Problem Set in Binder Design: A Beta-Barrel Domain from Chitinophagaceae

The target is an outer membrane protein beta-barrel domain-containing protein from Chitinophagaceae.
Target sequence: MFSMSKYFTSILFLLFSFSVYAQDDEEETDKPAAIDSFYQLRLGFDISKPIITNFVHERQAYEFELDFYRKKDMYYVLDAGWGRGYQDSAYLNYKSSNTFVKAGINKGLFTRLFPNDWDQAFVGVRYALAFIERSDARYTIFDSFWGNTSGIIQGKNQTAHWVELTGGVRVELAKGLFTGWTIRGKFLLNGKQFKDLPPPYVAGYGRGDKNSIFDFNFYISYAIRWKKKGL
Starting binder: EEDEEDRRKFKIALFFASSANVIKAFLKFKEEDDGDDDEDDEDRFGAFVGLFLTAFELFIKVFEKLKKEYKEREQ

A model of the two together, with the target as the first chain:
């Protein structure tokens, strides 16, 4: 029997390790990168989820990403957004809406090609929260012998927690203009609260009835830079 | 000089070529993942790790090739 507790413990340990590592101010090699003379703040918008809404109308998500470069190919990352989902079938009708936030880090994997190279390939982790409003759900039980019956499951507000392992690239197309993608593995930490009736969709995570979600985002981003004082 | 424009064009071409391969691999993974109701989470995680490693191997090879070409131009 496999359970979320195996993955939860491993993911929590990994997040703790990244937090400790991110606080470690490991200084430069013999040849510091020219970009370490700058801070960079980058704001991105995911274009993949709005495009998907045109094809899967019952799922809507808007996702933004803010990251901050300090040094040594390490970015602090915040993701946030909102969305909604619904299910409308003969036997079950309900909807949900939510907001979400994620916080974490991205660490670059490559030696920089050029001193002024802001391109990155990275791995990272996130801790995420979603605040969910699930509507009342109307259900119908079909029984050819006794006839159909219907009922209502009361709506409620829920909080979801999950962790993510991320990997991706960001490439500068023009000064300050980036594009790129992120592949995400998402692992729900408190999925038991959804056993009675999962939300149809949780923006930032995915289907409420899955304890793990593997996902993809495609970003257009813009960044500003400024020089570090005294360096 | 023309080196910055050539670098930008080359990098954009490599980004799209490499990203197309990664997107294709992810879509294939997602199709298989969605179609298997009895696959447990450990097997799904293993397959995801494989995709992750494949995606970065593709980019590592591309960046190492670029690194060699541009170091030759500096000499």
Every structure here is a computed model, and every binding outcome is judged from scores of those predicted interfaces, not from a measurement.

1. Problem: V49 sits in the binder's helix 2 and has no steady contact with the target. The replacement is V49I, which adds one carbon to a greasy side chain. Would the V49I variant hurt the binder's predicted grip on the target? Solution: No, predicted binding holds about steady. I49 makes no steady target contact either. The likely reason is that one greasy residue stands in for another where little touches the target. The starting binder remains the current lead.

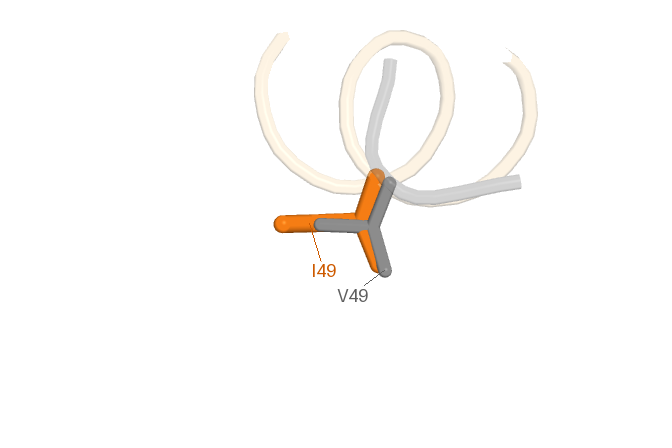
Close-up of V49I, with the old side chain in gray and the new one in orange; target residues would be blue, but none is close enough to be drawn. Throughout, dashed lines are the polar contacts of just the one model drawn; the text goes by what most predictions agree on, which may be fewer bonds.

2. Problem: Four replacements arrive together, K11L/E42K/F63W/Y70F. In helix 1, K11 forms a salt bridge with the target's D119, hydrogen-bonds to the backbone of E172 and rests against V171. In helix 2, E42 has no steady contact, F63 lies against F110 and L113, and Y70 against F114. Does this variant lose predicted affinity for the target? Solution: Yes, a large loss is predicted. The model no longer places the binder reliably, so the new contacts cannot be read. Leucine cannot carry K11's charge to D119, which may contribute, but the four replacements cannot be separated. The current lead stays.

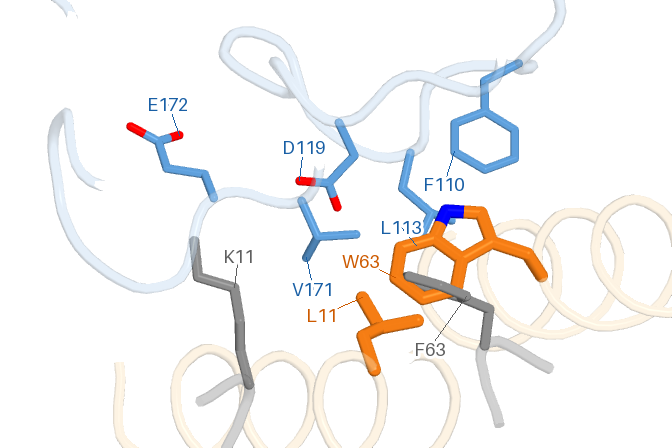
Close-up of K11L and F63W, with the target's F110, L113, D119, V171 and E172.

3. Problem: F15, in helix 1, lies against the target's V169, V171, T179, G180, W181 and F218. The replacement is F15H, which trades a greasy ring for a smaller, polar one. Relative to the current lead, is the F15H variant a tighter or a looser predicted binder? Solution: Tighter, and by a large predicted margin. H15 touches fewer residues, keeping V171 and gaining a hydrogen bond to T179. Elsewhere, K67 gains a salt bridge with the target's D25, while S19 loses its hydrogen bond to W181. A plausible reason is that histidine pairs an aromatic ring with the polarity to engage T179. This variant becomes the current lead.

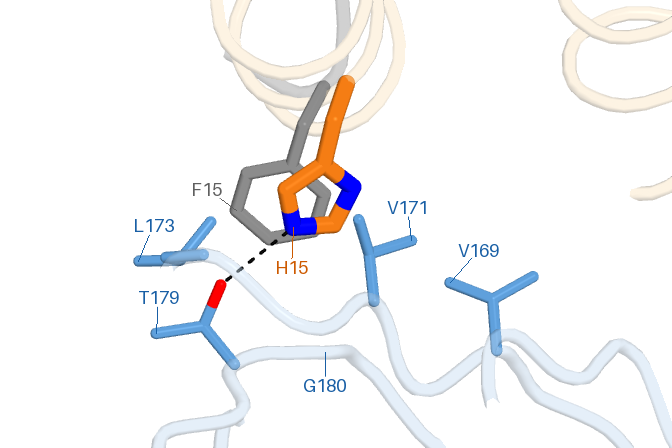
Close-up of F15H, the old binder laid onto the new pose, with the target's V169, V171, L173, T179 and G180.

4. Problem: E4 is near the start of helix 1 and has no steady target contact. The replacement is E4H, which removes a negative charge. Classify the predicted effect of E4H on interface affinity: enhancing, neutral or detrimental? Solution: Neutral, by prediction. H4 finds no steady contact either, though the binder's F63 now also rests against the target's T111. The likely reason is that residue 4 lies too far from the target for its chemistry to matter much. The current lead is unchanged.

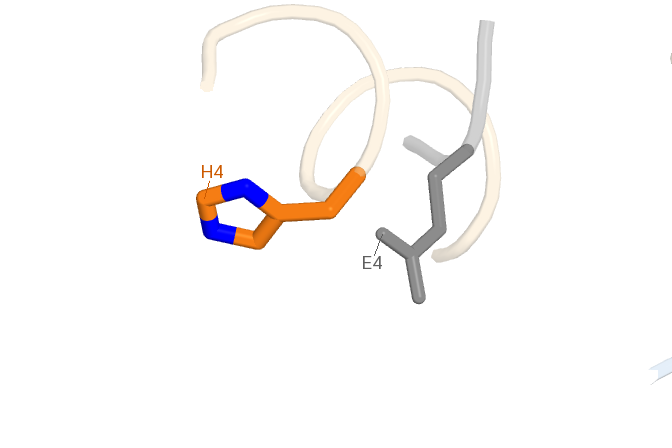
Close-up of E4H, with no target residue close enough to be drawn.

5. Problem: F45, in helix 2, lies against the target's Y7 and F187. The replacement is F45W, a larger aromatic that can also hydrogen-bond. Would the F45W variant hurt the binder's predicted grip on the target? Solution: No, it is predicted to improve it. W45 settles against M4, G185, K186, S212 and F214 and hydrogen-bonds to S212. Nearby, the binder's D41 gains a hydrogen bond to S212 as R44 loses its own. The gain probably reflects tryptophan's greater size and its polar ring nitrogen. This variant becomes the current lead.

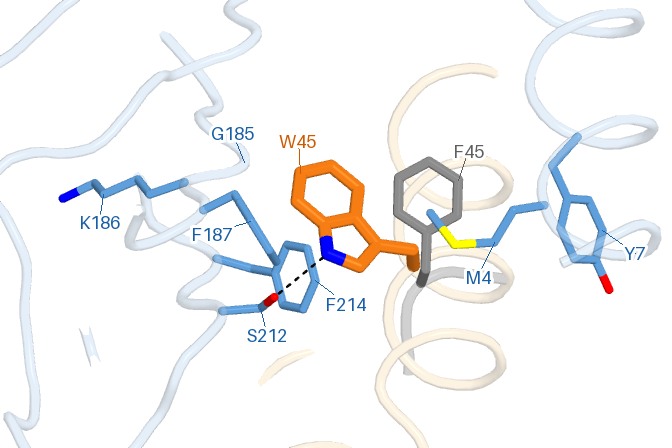
Close-up of F45W, with the target's M4, Y7, G185, K186, F187, S212 and F214.

6. Problem: K67, late in helix 2, forms a salt bridge with the target's D25 and lies along L113. The replacement is K67E, which reverses the charge. Does the K67E variant lose predicted affinity for the target? Solution: No, affinity is predicted to stay about the same. E67 keeps L113 but gives up the salt bridge, and W45 lets go of M4. The D25 pairing therefore seems to contribute little, perhaps because it is weakly held. The current lead stays.

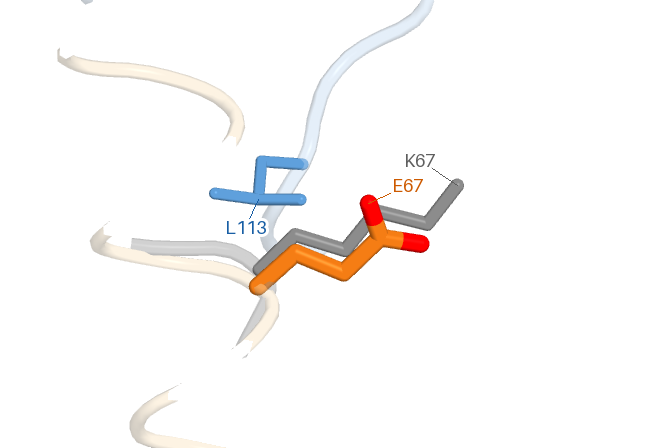
Close-up of K67E, the old binder laid onto the new pose, with the target's L113.

7. Problem: I23, in helix 1, rests against the target's F216. The replacement is I23L, the same size but branched differently. Relative to the current lead, is the I23L variant a tighter or a looser predicted binder? Solution: Neither; predicted affinity roughly matches the lead. L23 still meets F216. Small shifts appear elsewhere: F52 picks up F18, I60 swaps F18 for Y21, and F63 loses F110. The simplest reading is that F216 needs a greasy partner here, and both residues supply one. The current lead stays.

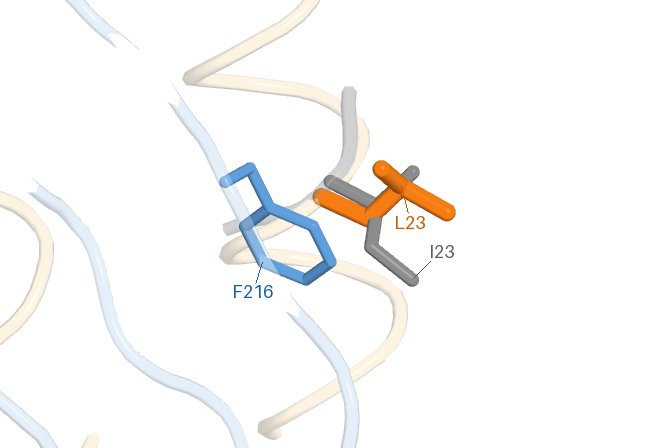
Close-up of I23L, with the target's F216.

8. Problem: S19, in helix 1, is only marginally in contact with the target's W181 and F218. The replacement is S19T, which keeps the hydroxyl and adds a methyl group. Classify the predicted effect of S19T on interface affinity: enhancing, neutral or detrimental? Solution: Neutral, by prediction. T19 makes firmer contact with both W181 and F218, yet the outcome hardly moves. One extra methyl group is probably too small a gain to register. The current lead stays.

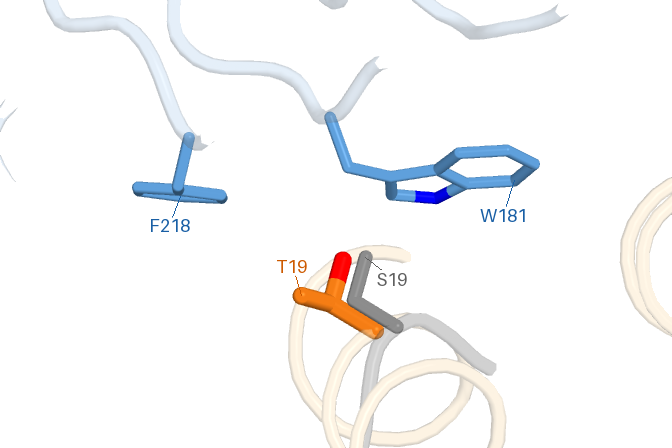
Close-up of S19T, with the target's W181 and F218.

9. Problem: E4H returns, now on a lead that carries W45. E4 still has no steady target contact. Would the E4H variant hurt the binder's predicted grip on the target this time? Solution: No, predicted binding again holds about steady. H4 reaches nothing on the target, and no other contact is seen to change. As before, distance from the target is the likely reason. The current lead stays.

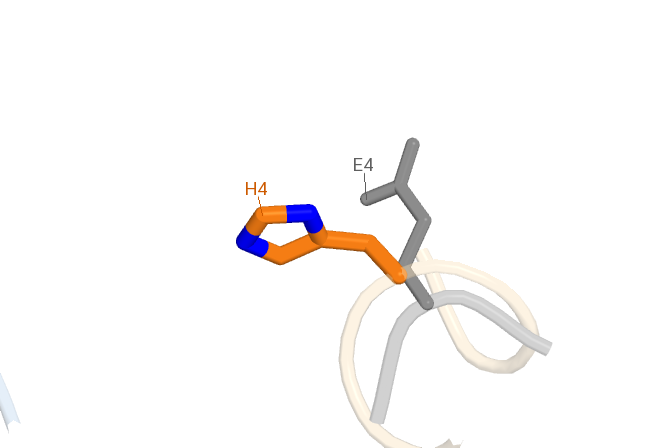
Close-up of E4H on the W45 background, with no target residue close enough to be drawn.

10. Problem: Four replacements come together, R7V/D33H/F48L/L51S. In helix 1, R7 grazes the target's F114 and D33 grazes F214. In helix 2, F48 lies against I183, R184, G185 and F214, and L51 against I183. Does this variant lose predicted affinity for the target? Solution: Yes, a large loss is predicted. No reliable placement emerges, so no new contacts can be described. F48L and L51S both shrink the greasy surface facing I183, which may matter, but the set cannot be untangled. The current lead stays.

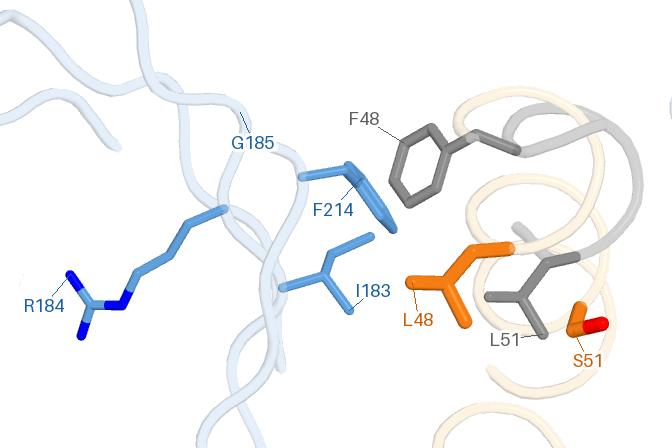
Close-up of F48L and L51S, with the target's I183, R184, G185 and F214.

11. Problem: The next four are A17T/G46A/F52M/F59V. A17, in helix 1, has no steady target contact. In helix 2, G46 grazes the target's Y7, F52 lies against V123, T166 and G167, and F59 against F110, A121 and V169. Relative to the current lead, is this variant a tighter or a looser predicted binder? Solution: Tighter, by prediction. T17 still has no steady contact, A46 grazes S10, and M52 keeps only G167. V59 holds F110 and V169 and adds W181, while D33 now rests against F214. Alanine generally suits a helix better than glycine, so G46A may help, but no single replacement can be credited. This variant becomes the current lead.

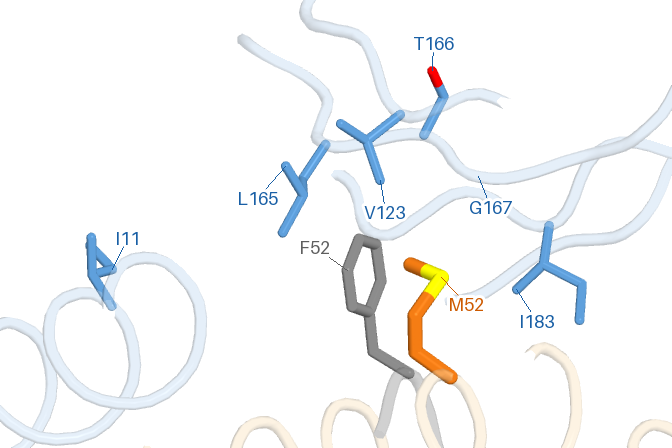
Close-up of F52M, with the target's I11, V123, L165, T166, G167 and I183.

12. Problem: Four replacements are made together, F26D/D33E/V49S/L53G. In helix 1, F26 lies against the target's F214, D215 and F216, and D33 against F214. In helix 2, V49 grazes S10, F13 and L14, and L53 rests against F13. Classify the predicted effect of this set on interface affinity: enhancing, neutral or detrimental? Solution: Detrimental, with a large predicted loss. The binder's placement is no longer reliable, so its contacts cannot be read. F26D would put a negative charge among phenylalanines and beside D215, a plausible cause, though the other three may share in it. The current lead stays.

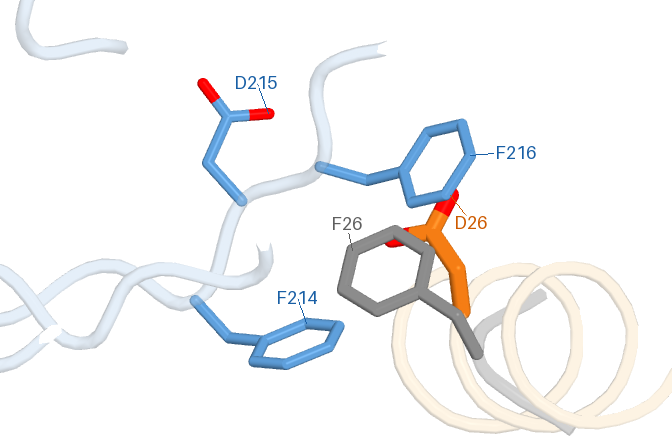
Close-up of F26D, with the target's F214, D215 and F216.

13. Problem: S19 is tried again, still grazing the target's W181 and F218. The replacement is S19V, which drops the hydroxyl for a greasy side chain. Would the S19V variant hurt the binder's predicted grip on the target? Solution: No, predicted binding holds about steady. V19 lies against F218, K67 regains its salt bridge with D25, and F63 loses T111. This spot is probably too marginal for a small change in polarity to count. The current lead stays.

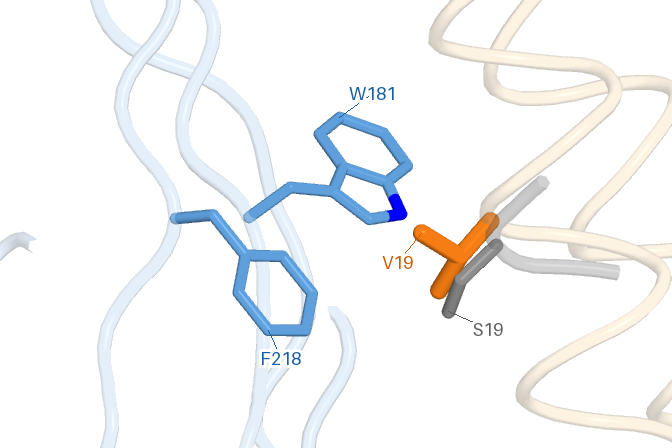
Close-up of S19V, with the target's W181 and F218.

14. Problem: The set is K30I/D37Y/W45E/F63W. K30, in helix 1, hydrogen-bonds to the backbone of the target's F214, and D37, in the loop, forms a salt bridge with K210. In helix 2, W45 lies against G185, K186, F187, S212 and F214 and hydrogen-bonds to S212, while F63 meets F110, T111 and L113. Does this variant lose predicted affinity for the target? Solution: Yes, a large loss is predicted. I30 has no steady contact, Y37 only grazes K210, E45 keeps F214 and meets Y7, and W63 keeps F110 and L113. The loss of several polar links at once is a likely reason, but the replacements cannot be ranked. The current lead stays.

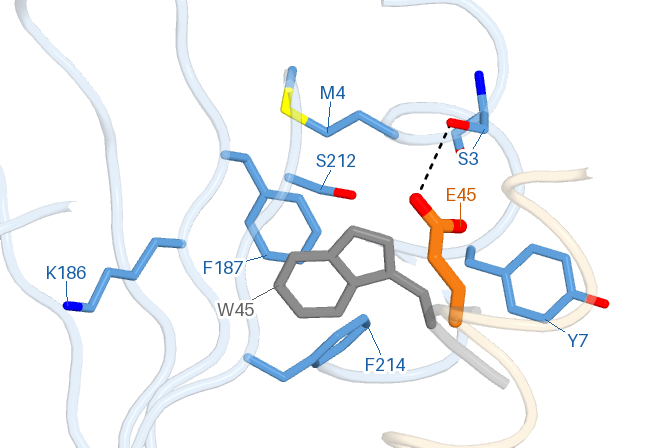
Close-up of W45E, with the target's S3, M4, Y7, K186, F187, S212 and F214.

15. Problem: E4H is tried once more, on the lead that now carries M52 and V59. E4 has no steady target contact. Relative to the current lead, is the E4H variant a tighter or a looser predicted binder? Solution: Neither; predicted affinity is about the same. H4 touches nothing steadily, although the binder's L53 now rests against the target's L14. Residue 4 again appears to lie outside the working interface. The current lead stays.

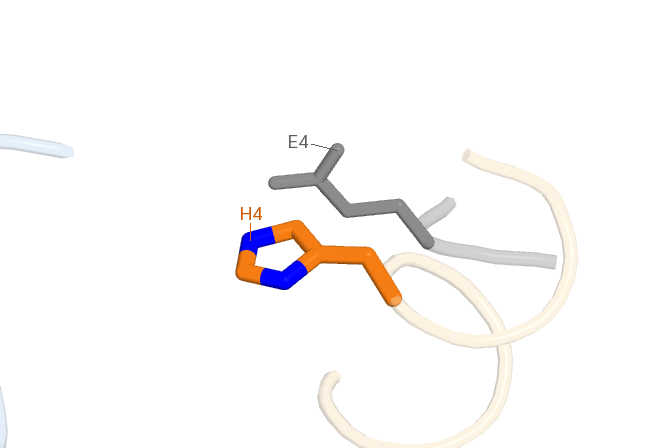
Close-up of E4H on the M52 and V59 background, with no target residue close enough to be drawn.

16. Problem: Y70, near the end of helix 2, lies against the target's F114. The replacement is Y70F, which removes only the hydroxyl. Classify the predicted effect of Y70F on interface affinity: enhancing, neutral or detrimental? Solution: Neutral, by prediction. F70 keeps the contact with F114. The aromatic ring probably does the work here, with the hydroxyl adding little. The current lead stays.

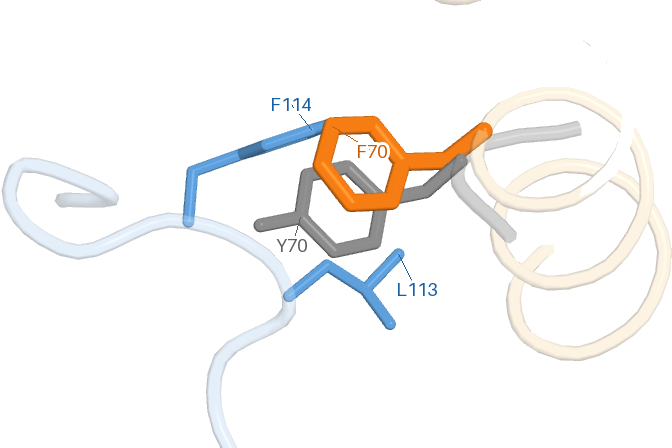
Close-up of Y70F, with the target's L113 and F114.

17. Problem: H15, in helix 1, rests against the target's V171 and hydrogen-bonds to T179. The replacement is H15Q, which is polar but has no ring. Would the H15Q variant hurt the binder's predicted grip on the target? Solution: Yes, it is predicted to weaken binding. Q15 keeps V171 and T179, and even adds a hydrogen bond to T179's backbone. Elsewhere, though, F16 loses L173 and D37 loses its salt bridge with K210. Hydrogen bonding at T179 is evidently not enough; the missing aromatic ring may explain the difference. The current lead stays.

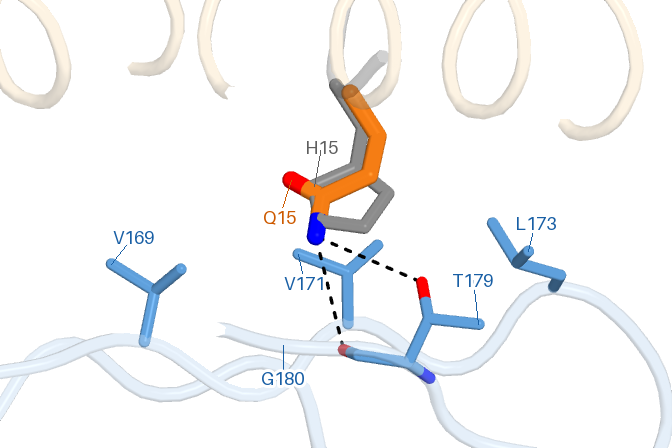
Close-up of H15Q, with the target's V169, V171, L173, T179 and G180.

18. Problem: The set is H15M/F26H/I60W/K67L. In helix 1, H15 meets the target's V171 and T179, and F26 lies against F214, D215 and F216. In helix 2, I60 rests against Y21 and F110, and K67 against L113. Does this variant lose predicted affinity for the target? Solution: Yes, a large loss is predicted. The model gives no trustworthy placement, so the new contacts are unknown. Methionine cannot hydrogen-bond to T179 as histidine does, which may contribute, but the four replacements cannot be told apart. The current lead stays.

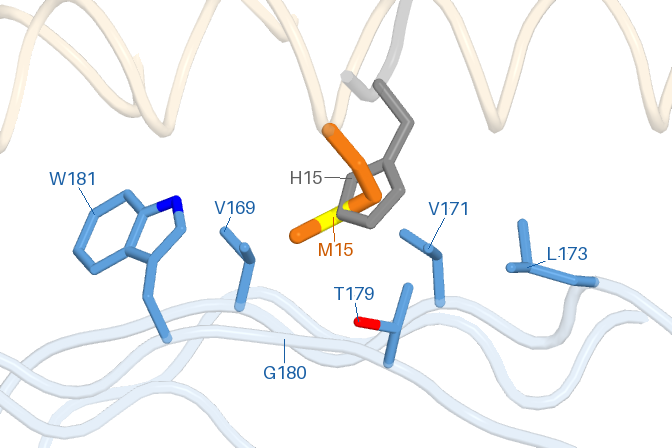
Close-up of H15M, with the target's V169, V171, L173, T179, G180 and W181.

The best design overall is the variant from problem 11, which carries F15H/A17T/F45W/G46A/F52M/F59V. Its predicted binding is far better than that of the starting binder.
Final binder: EEDEEDRRKFKIALHFTSSANVIKAFLKFKEEDDGDDDEDDEDRWAAFVGLMLTAFELVIKVFEKLKKEYKEREQ

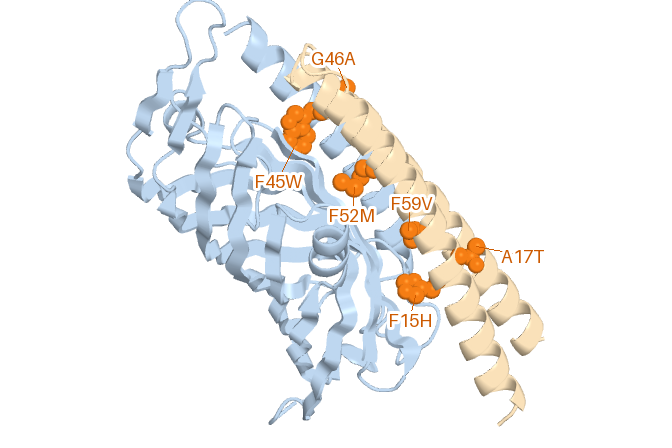
The whole final complex, with the target in pale blue, the binder in pale orange, and the side chains that differ from the start shown as orange spheres.

What this target wants from a binder

The predictions favor a polar aromatic at binder position 15, facing the target's V171 and T179. Histidine does better there than phenylalanine, which lacks the polarity, or glutamine, which lacks the ring. Methionine appears only in a set that fails, so its own effect is unknown.

At position 45 they favor tryptophan over phenylalanine, since it is large enough to cover the target's G185, K186 and F214 and can also hydrogen-bond to S212. Glutamate there belongs to a set predicted to be far worse.

Greasy side chains carry much of the rest. F26, F29 and F48 gather around the target's F214, with F26 also meeting F216. Both sets that put a polar residue at 26 are predicted to fail badly, which is suggestive but not proof. Toward the end of helix 2, V59, I60, F63, L66 and Y70 cover F110, L113 and F114. An aromatic ring suffices at 70, with or without its hydroxyl. Tryptophan at 63 appears only in two failing sets, so it deserves caution.

Charge works best where it has a partner: K11 with the target's D119, and D37 with K210. Both links are worth keeping, although their loss is never tested alone. The pairing of K67 with D25 looks dispensable, since reversing that charge changes little.

Some positions are forgiving. Residue 4 can be glutamate or histidine, 19 can be serine, threonine or valine, 23 can be isoleucine or leucine, and 49 can be valine or isoleucine. Changes there are unlikely to gain much.

What to avoid, as the predictions have it, is placing acids among the target's phenylalanines, trimming the greasy residues that face I183 and F214, and judging a replacement by its number of contacts alone. H15 touches less than F15 did and is still predicted to be much better.